Designing a minibinder against a bacterial pyrophosphokinase

A surface that mixes greasy side chains, charges and exposed backbone poses an awkward chemical problem: a binder has to cover the nonpolar parts without stranding polar groups that were well served by water. The target here was such a surface on 2-amino-4-hydroxy-6-hydroxymethyldihydropteridine pyrophosphokinase, a folate pathway enzyme from Alphaproteobacteria, and the binder was a helical protein of 69 residues. Every structure and binding outcome below came from computation, with nothing measured in the lab.

Target sequence: MILLGLGSNLTGGVYDSPQAVLMAALAQMADRGIHVEKLSPFYETEPVPKSDQPWFVNAVAAVTTDLAPRSLLKTLHDIEENLGRSRRIRWEARIIDLDILAYDDKILPSEDVWSEKAEALLPDDIIIPHPRLHERLFVLKPLSDLAPMWRHPVFGDTVDCYIATIEAQGSPGAIRKLDVPNPEKR

Starting binder: MTEEELAFRGAYLLAQYFNENDNSEAIAVLFSGPPDAKKVSDKAAILAAEGDLDEAVKLVEDYVEKEKQ

At the outset, the binder's first two helices lay against a target helix bearing Met23, a strand running through Val36 to Leu39, and neighboring loops. Each mutant was built on the running best and compared with it.

1. E4S shortened Glu4 in the binder's first helix. It had rested against target Tyr15, Asp16 and Ala20 and hydrogen bonded to the Asp16 backbone, with the two acids close together. The prediction was essentially unchanged, so the starting design stayed. Serine only grazed Asp16 and Ala20, and relief from charge repulsion may have offset the lost contacts.

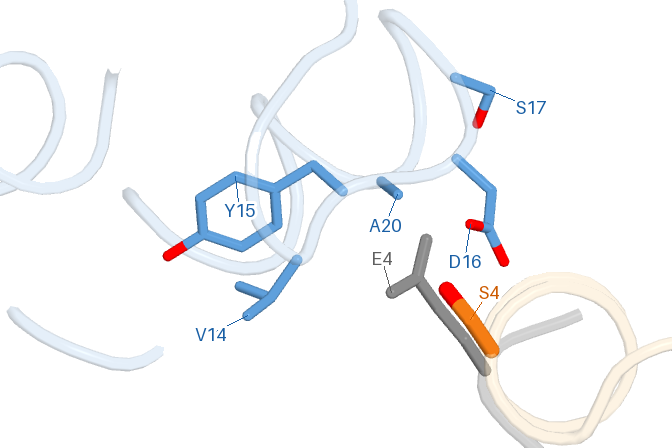
E4S near target Tyr15, Asp16 and Ala20, with the old side chain in gray, the new one in orange and target residues in blue. In every panel, a dashed line is a polar contact in that particular model; a bond that most other predictions lack is treated as absent in the text.

2. A28R lengthened Ala28 in the second helix, which had only brushed target Val36. This mutant came out ahead in the prediction and became the running best. Arginine lay against target Glu37 and formed a salt bridge with it, probably helping by pairing with an acid that alanine could not reach.

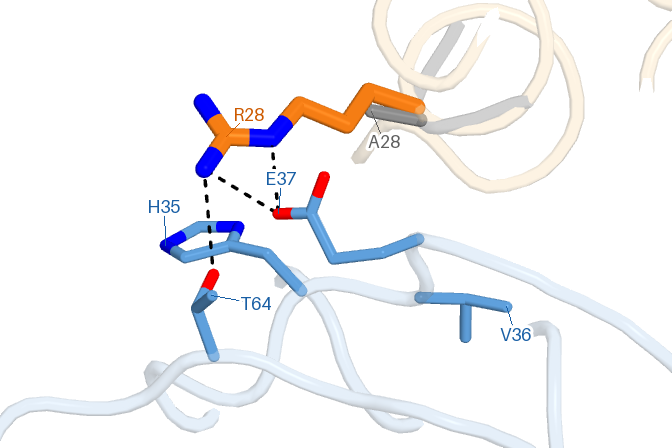
A28R beside target His35, Val36 and Glu37.

3. N19A removed the amide of Asn19 in the first helix, which had hydrogen bonded to the backbone of target Leu39. The calculation favored the replacement, and it was carried forward. The binder shifted, with Ala19 settling against target Ser40 and Pro41. Binder Phe8 gained target Tyr15 and Ala24, and binder Arg9 paired with target Asp16, while binder Glu4 lost its Tyr15 contact and its hydrogen bond but also escaped the repulsion from Asp16. A smaller side chain apparently let the helix find a better seat, and later comparisons started from these rearranged contacts.

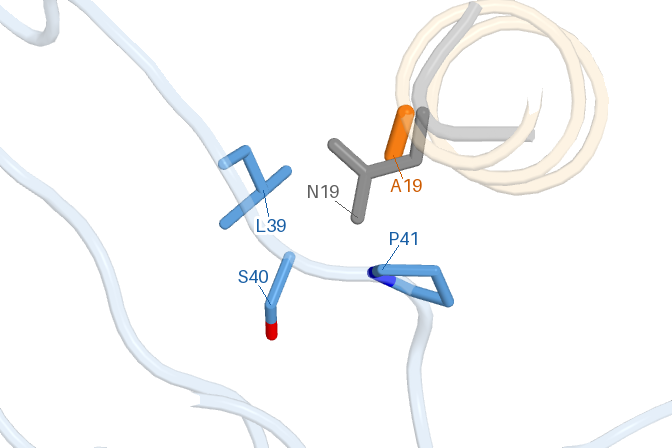
N19A near target Leu39, Ser40 and Pro41, with the old binder laid onto the new pose.

4. D36E added a methylene to Asp36 in the third helix, a residue with no lasting target contact. The mutant was expected to be a weaker binder and was dropped. Glutamate made no steady contact either, yet binder Leu53 lost target Pro181 and binder Asp54 lost its salt bridge to target Arg186. The contacts did not explain how the effect traveled that far.

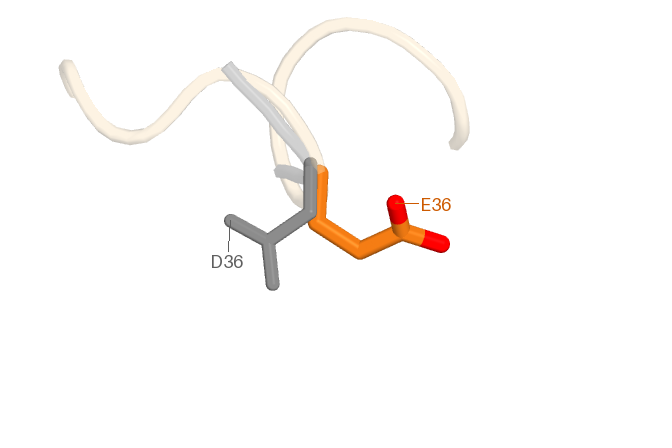
D36E, with no target residue close enough to be drawn.

5. A11T put a branched side chain in place of Ala11, which sat in the first helix just within reach of target Met23. It was predicted to be tolerated, without benefit, and was not kept. Threonine did pack against Met23, but that modest extra contact seemingly counted for little.

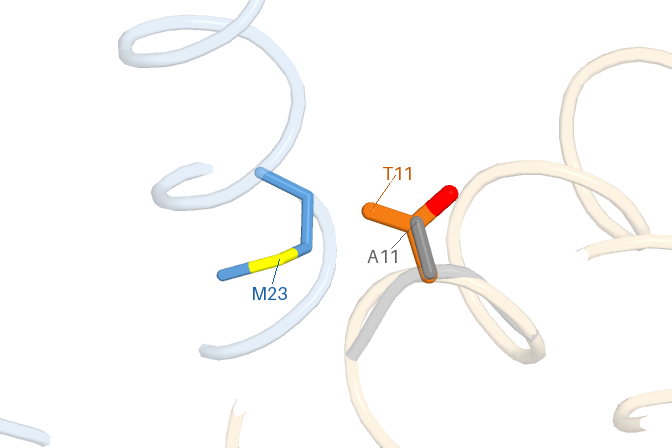
A11T next to target Met23.

6. L13W, Q16R and I27E came together. In the first helix, Leu13 had touched target Pro181, while Gln16 had lain against target Pro41, Phe42 and Pro181 and hydrogen bonded to the Phe42 and Leu178 backbones. Ile27 in the second helix had covered target Lys38 and Leu39. The combination was predicted to impair binding severely and was discarded. No reliable docked arrangement emerged, so there were no new contacts to interpret. Added bulk or buried charge could have been responsible, but this mutant could not distinguish them.

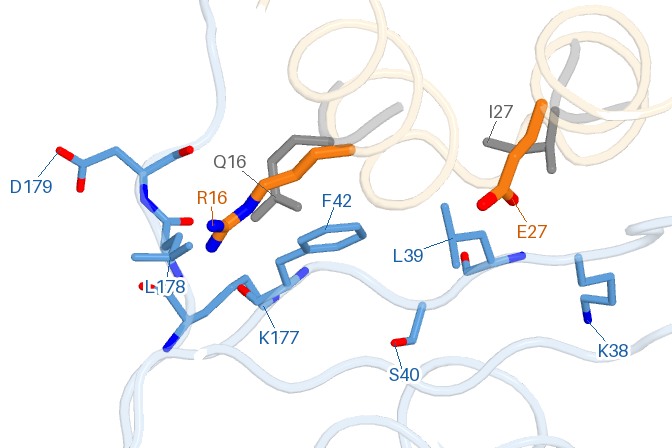
Q16R and I27E laid onto the earlier design's pose, near target Lys38, Leu39, Phe42 and Leu178.

7. E5D, E20D and D54Y changed two helices. In the first, Glu5 had skimmed target Val14, and Glu20 had touched target Val180 and formed a salt bridge with Lys177. In the fourth, Asp54 had met target Pro183 and paired with Arg186. The calculation showed no clear preference, and the running best stood. Asp5 remained peripheral, Asp20 preserved both partners, and Tyr54 lay against target Pro183 and Glu184, perhaps compensating for the missing Arg186 bridge.

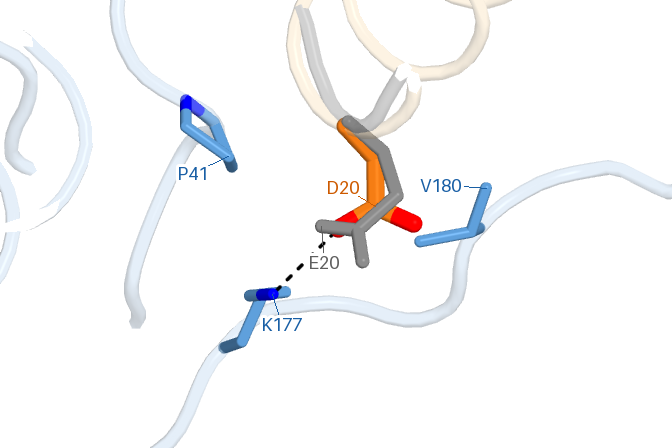
E20D near target Pro41, Lys177 and Val180.

8. L53V, D54Y and V57D all fell in the fourth helix. Leu53 had covered target Pro181 and Pro183, Asp54 had met Pro183 and Arg186, and Val57 had grazed Pro183. This set came out behind in the prediction and was set aside. Val53 retained both prolines, Tyr54 touched only Pro183, and Asp57 had no stable partner. Binder Tyr17 gained target Pro181, but the bridge from binder Arg9 to target Asp16 disappeared. Since D54Y had been part of a neutral mutant, the smaller residue at 53 or the acid at 57 looked more suspect, though neither was tested alone.

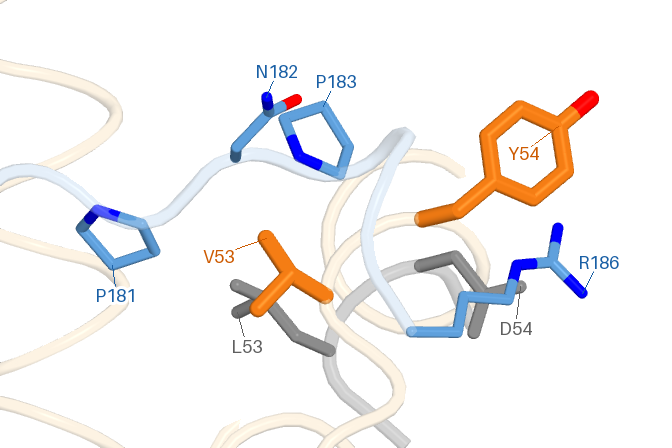
L53V and D54Y beside target Pro181, Pro183 and Arg186.

9. L13W by itself enlarged the leucine that leaned on target Pro181. It was predicted to be highly damaging and was not adopted. Tryptophan still touched Pro181, but binder Gln16 lost that proline and its hydrogen bond to target Leu178, and binder Ala19 lost target Ser40. The indole probably crowded the site and displaced neighboring contacts, which could also account for much of the result for mutant 6.

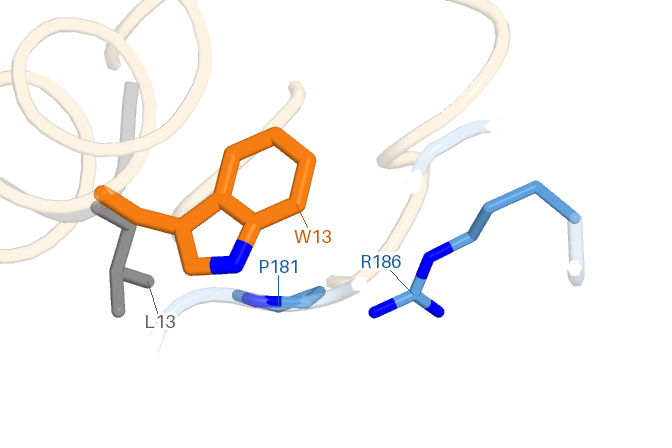
L13W near target Pro181 and Arg186.

10. D54K reversed the charge of Asp54, the partner of target Pro183 and Arg186. Predicted binding stayed about level, so aspartate was retained. Lysine kept Pro183 and formed a salt bridge with target Glu184. With both an acid and a base on offer, this target loop could apparently accommodate either charge.

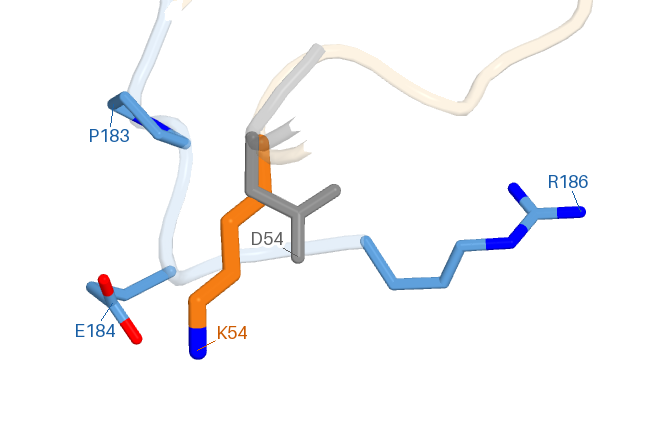
D54K among target Pro183, Glu184 and Arg186.

11. Y17F removed the hydroxyl from Tyr17, which reached from the first helix to target Pro183. The calculation was indifferent, and tyrosine stayed. Phenylalanine made the same contact, suggesting that the ring supplied the packing and the hydroxyl added little.

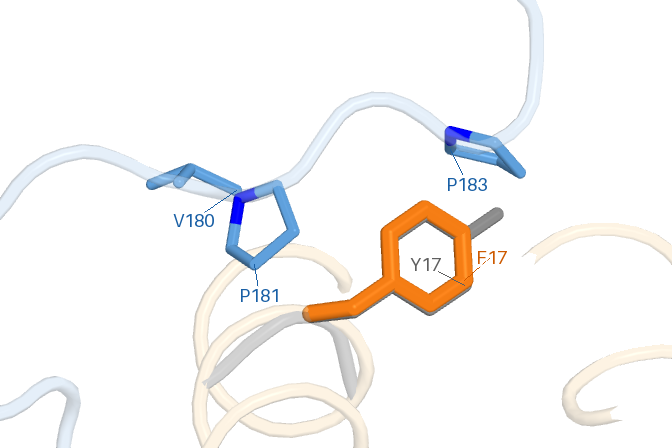
Y17F near target Val180, Pro181 and Pro183.

12. F8Y, A15V and Q16Y enlarged three residues of the first helix. Phe8 had contacted target Tyr15, Ala20, Met23 and Ala24, Ala15 had met Met23, and Gln16 had bonded to the target's Phe42 and Leu178 backbones. The calculation strongly disfavored this mutant, leaving the running best in place. Tyr8 kept only Tyr15, while Val15 added target Leu39. Tyr16 lay on target Pro41 and Val180 and kept the Leu178 bond but not the one to Phe42. Binder Arg9, Tyr17 and Ala19 also lost contacts, despite gains by binder Tyr12 and Ile27. The combined bulk may have spoiled the fit, but no single replacement could be blamed.

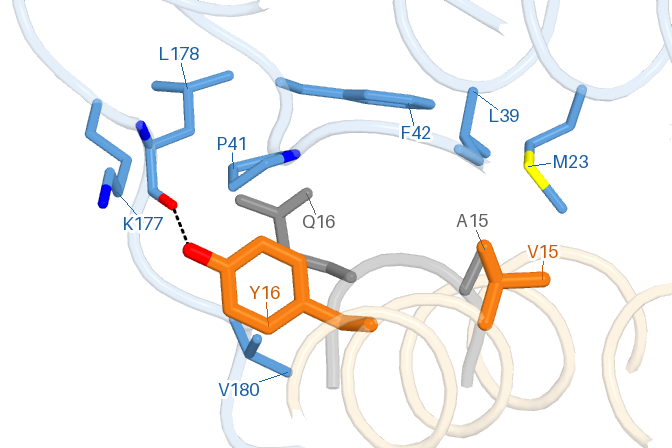
Q16Y and A15V near target Met23, Leu39, Pro41, Phe42 and Leu178.

13. F31L trimmed Phe31 in the second helix, whose ring had covered target Met23, Leu26, Val36 and Leu39. The mutant finished roughly even in the prediction and was not kept. Leucine held only Leu26 and Val36, but binder Phe8 gained target Ala27, and binder Arg28 and Ser32 hydrogen bonded to the backbones of target Glu37 and Val36. Those gains plausibly balanced the reduced packing.

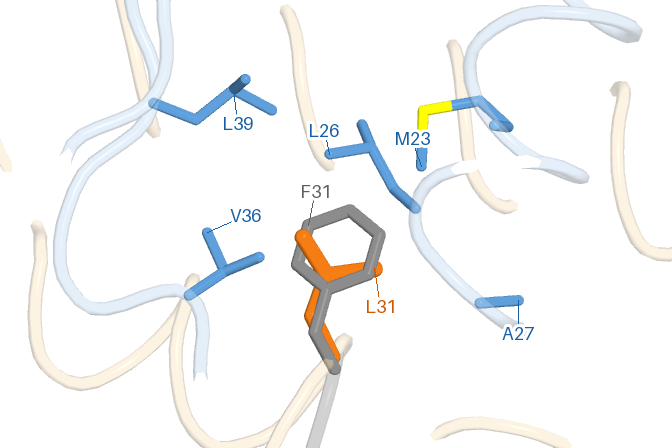
F31L near target Met23, Leu26, Val36 and Leu39.

14. Y12S took the ring from Tyr12, which extended from the first helix across target Gln19, Met23 and Phe42. The replacement was predicted to impair binding, so tyrosine remained. Serine reached only Gln19, and leaving the nonpolar Met23 and Phe42 less covered was the likely cost.

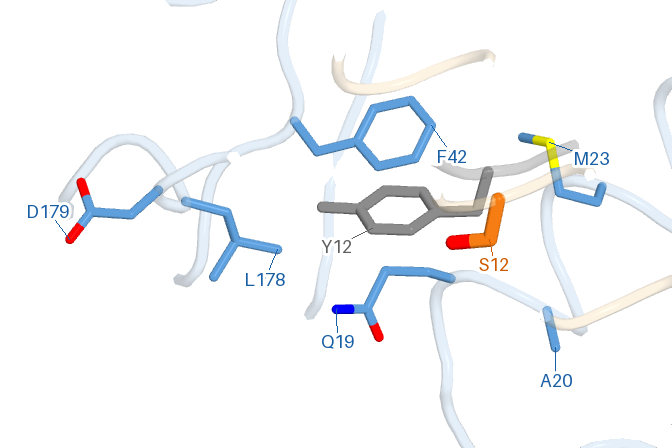
Y12S beside target Gln19, Met23 and Phe42.

15. Q16L exchanged the amide of Gln16, bonded to the backbones of target Phe42 and Leu178, for a hydrocarbon of similar size. This mutant was expected to be a much weaker binder and was discarded. Leucine touched target Phe42 and Pro181 but could make neither hydrogen bond. Binder Phe8 also lost target Met23, and binder Ala19 lost target Ser40 and Pro41. Glutamine probably held the helix in register by linking two separate stretches of target backbone.

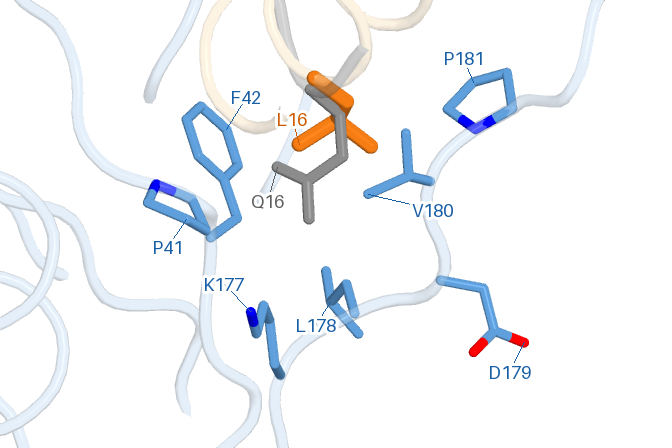
Q16L near target Pro41, Phe42, Leu178 and Pro181.

16. A19E, E20S and L53I were combined. Ala19 had nestled against target Ser40 and Pro41, Glu20 against Lys177 and Val180, and Leu53 against Pro181 and Pro183. The mutant fell far behind in the prediction and was dropped. In a shifted pose, Glu19 paired with target Lys38 and bonded to the Leu39 backbone, while Ser20 and Ile53 had no steady contacts. New backbone hydrogen bonds appeared elsewhere, but binder Arg9, Tyr12 and Ala15 lost target partners. The added polar contacts apparently could not repay these losses, whichever replacement caused them.

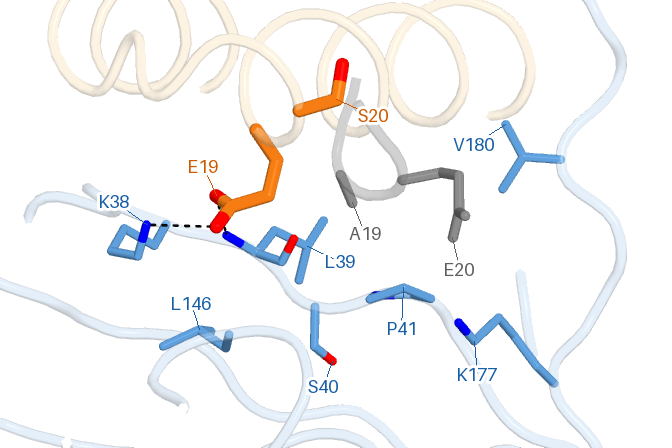
A19E and E20S near target Lys38, Leu39, Ser40, Pro41 and Lys177.

17. E5Q, F8L and A11L altered the early turns of the first helix. Glu5 had only skirted target Val14, Phe8 had contacted target Tyr15, Ala20, Met23 and Ala24, and Ala11 had brushed Met23. The trio was predicted to be advantageous and became the running best. Gln5 hydrogen bonded to the Val14 backbone, Leu8 preserved the phenylalanine's contacts, and Leu11 packed against Met23. Binder Ser32 gained target His35 and a bond to the Val36 backbone, while binder Phe31 let go of target Leu39. Better nonpolar fit and the new hydrogen bonds may both have helped, but the credit belonged to the set.

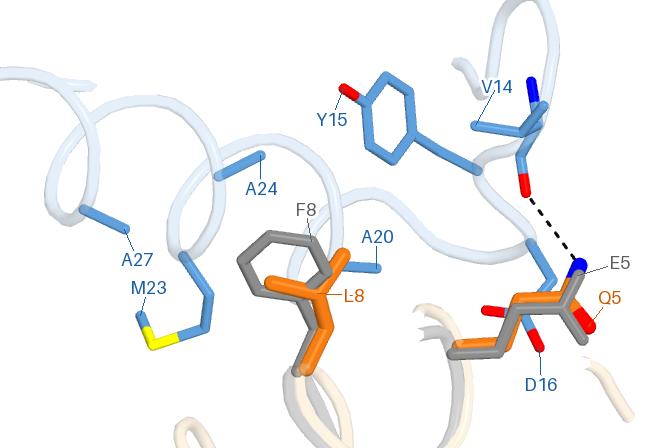
F8L and E5Q near target Val14, Tyr15, Ala20, Met23 and Ala24.

18. L11M, A15S and A19N replaced Leu11 and Ala15, both against target Met23, and Ala19, against target Ser40 and Pro41. The calculation heavily disfavored the mutant, and it was not kept. Met11 and Ser15 made only glancing contact with Met23, while Asn19 bonded to the target's Leu39 and Ser40 backbones. Binder Phe31 regained Leu39, but binder Gln16 lost its Phe42 packing and Leu178 bond, and binder Glu20 lost its bridge to target Lys177. This fitted the earlier preference for alanine at 19, although looser packing on Met23 could also have contributed.

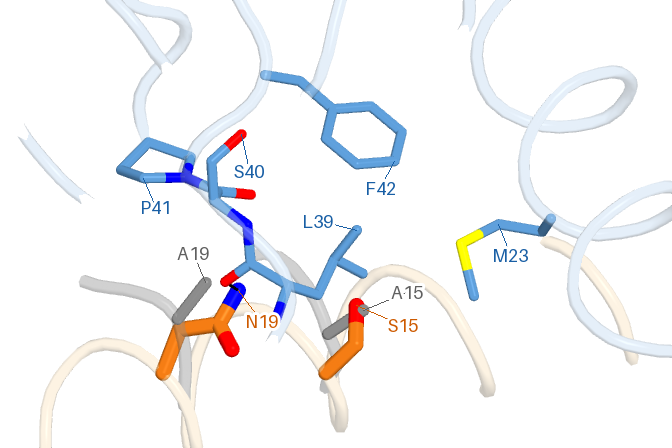
A19N and A15S near target Met23, Leu39, Ser40 and Pro41.

The overall best was mutant 17, carrying E5Q, F8L, A11L, N19A and A28R. It was expected to be a much stronger binder than the starting design, and its interface was modeled with confidence.

Final binder: MTEEQLALRGLYLLAQYFAENDNSEAIRVLFSGPPDAKKVSDKAAILAAEGDLDEAVKLVEDYVEKEKQ

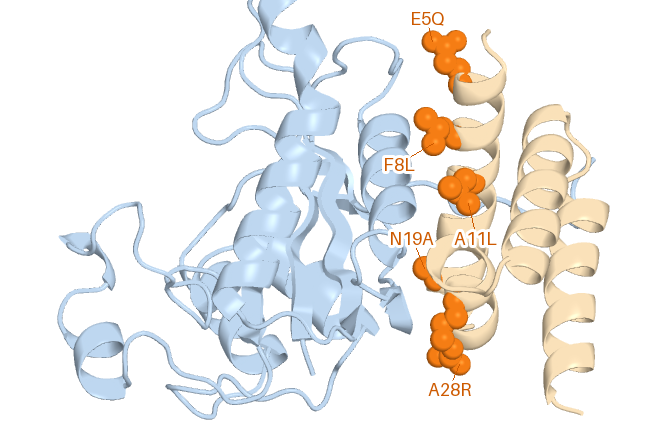
The whole final complex, with the target in pale blue, the binder in pale orange and side chains that differ from the start as orange spheres.

The predictions favored a closely fitted first helix. They preferred glutamine at binder position 16, bonding to the backbones of target Phe42 and Leu178, with alanine at 19 against target Ser40 and Pro41. Around target Met23 they favored nonpolar coverage, supplied by the large ring of binder Tyr12 together with Leu8, Leu11, Ala15 and Phe31, where leucine also served. Leucine suited binder position 13 beside target Pro181, and either aromatic tested at 17 suited target Pro183.

At the edges, the calculation favored arginine at binder position 28 facing target Glu37. The best designs also kept an acid at 20 facing target Lys177 and leucine at 53 on the target's prolines, though neither was tested alone, while position 54 accepted either charge. The things to avoid, by these predictions, were a bulky ring at 13, a tiny residue at 12, loss of the amide at 16, and longer polar residues at 19, whose own hydrogen bonds came with a poorer fit elsewhere.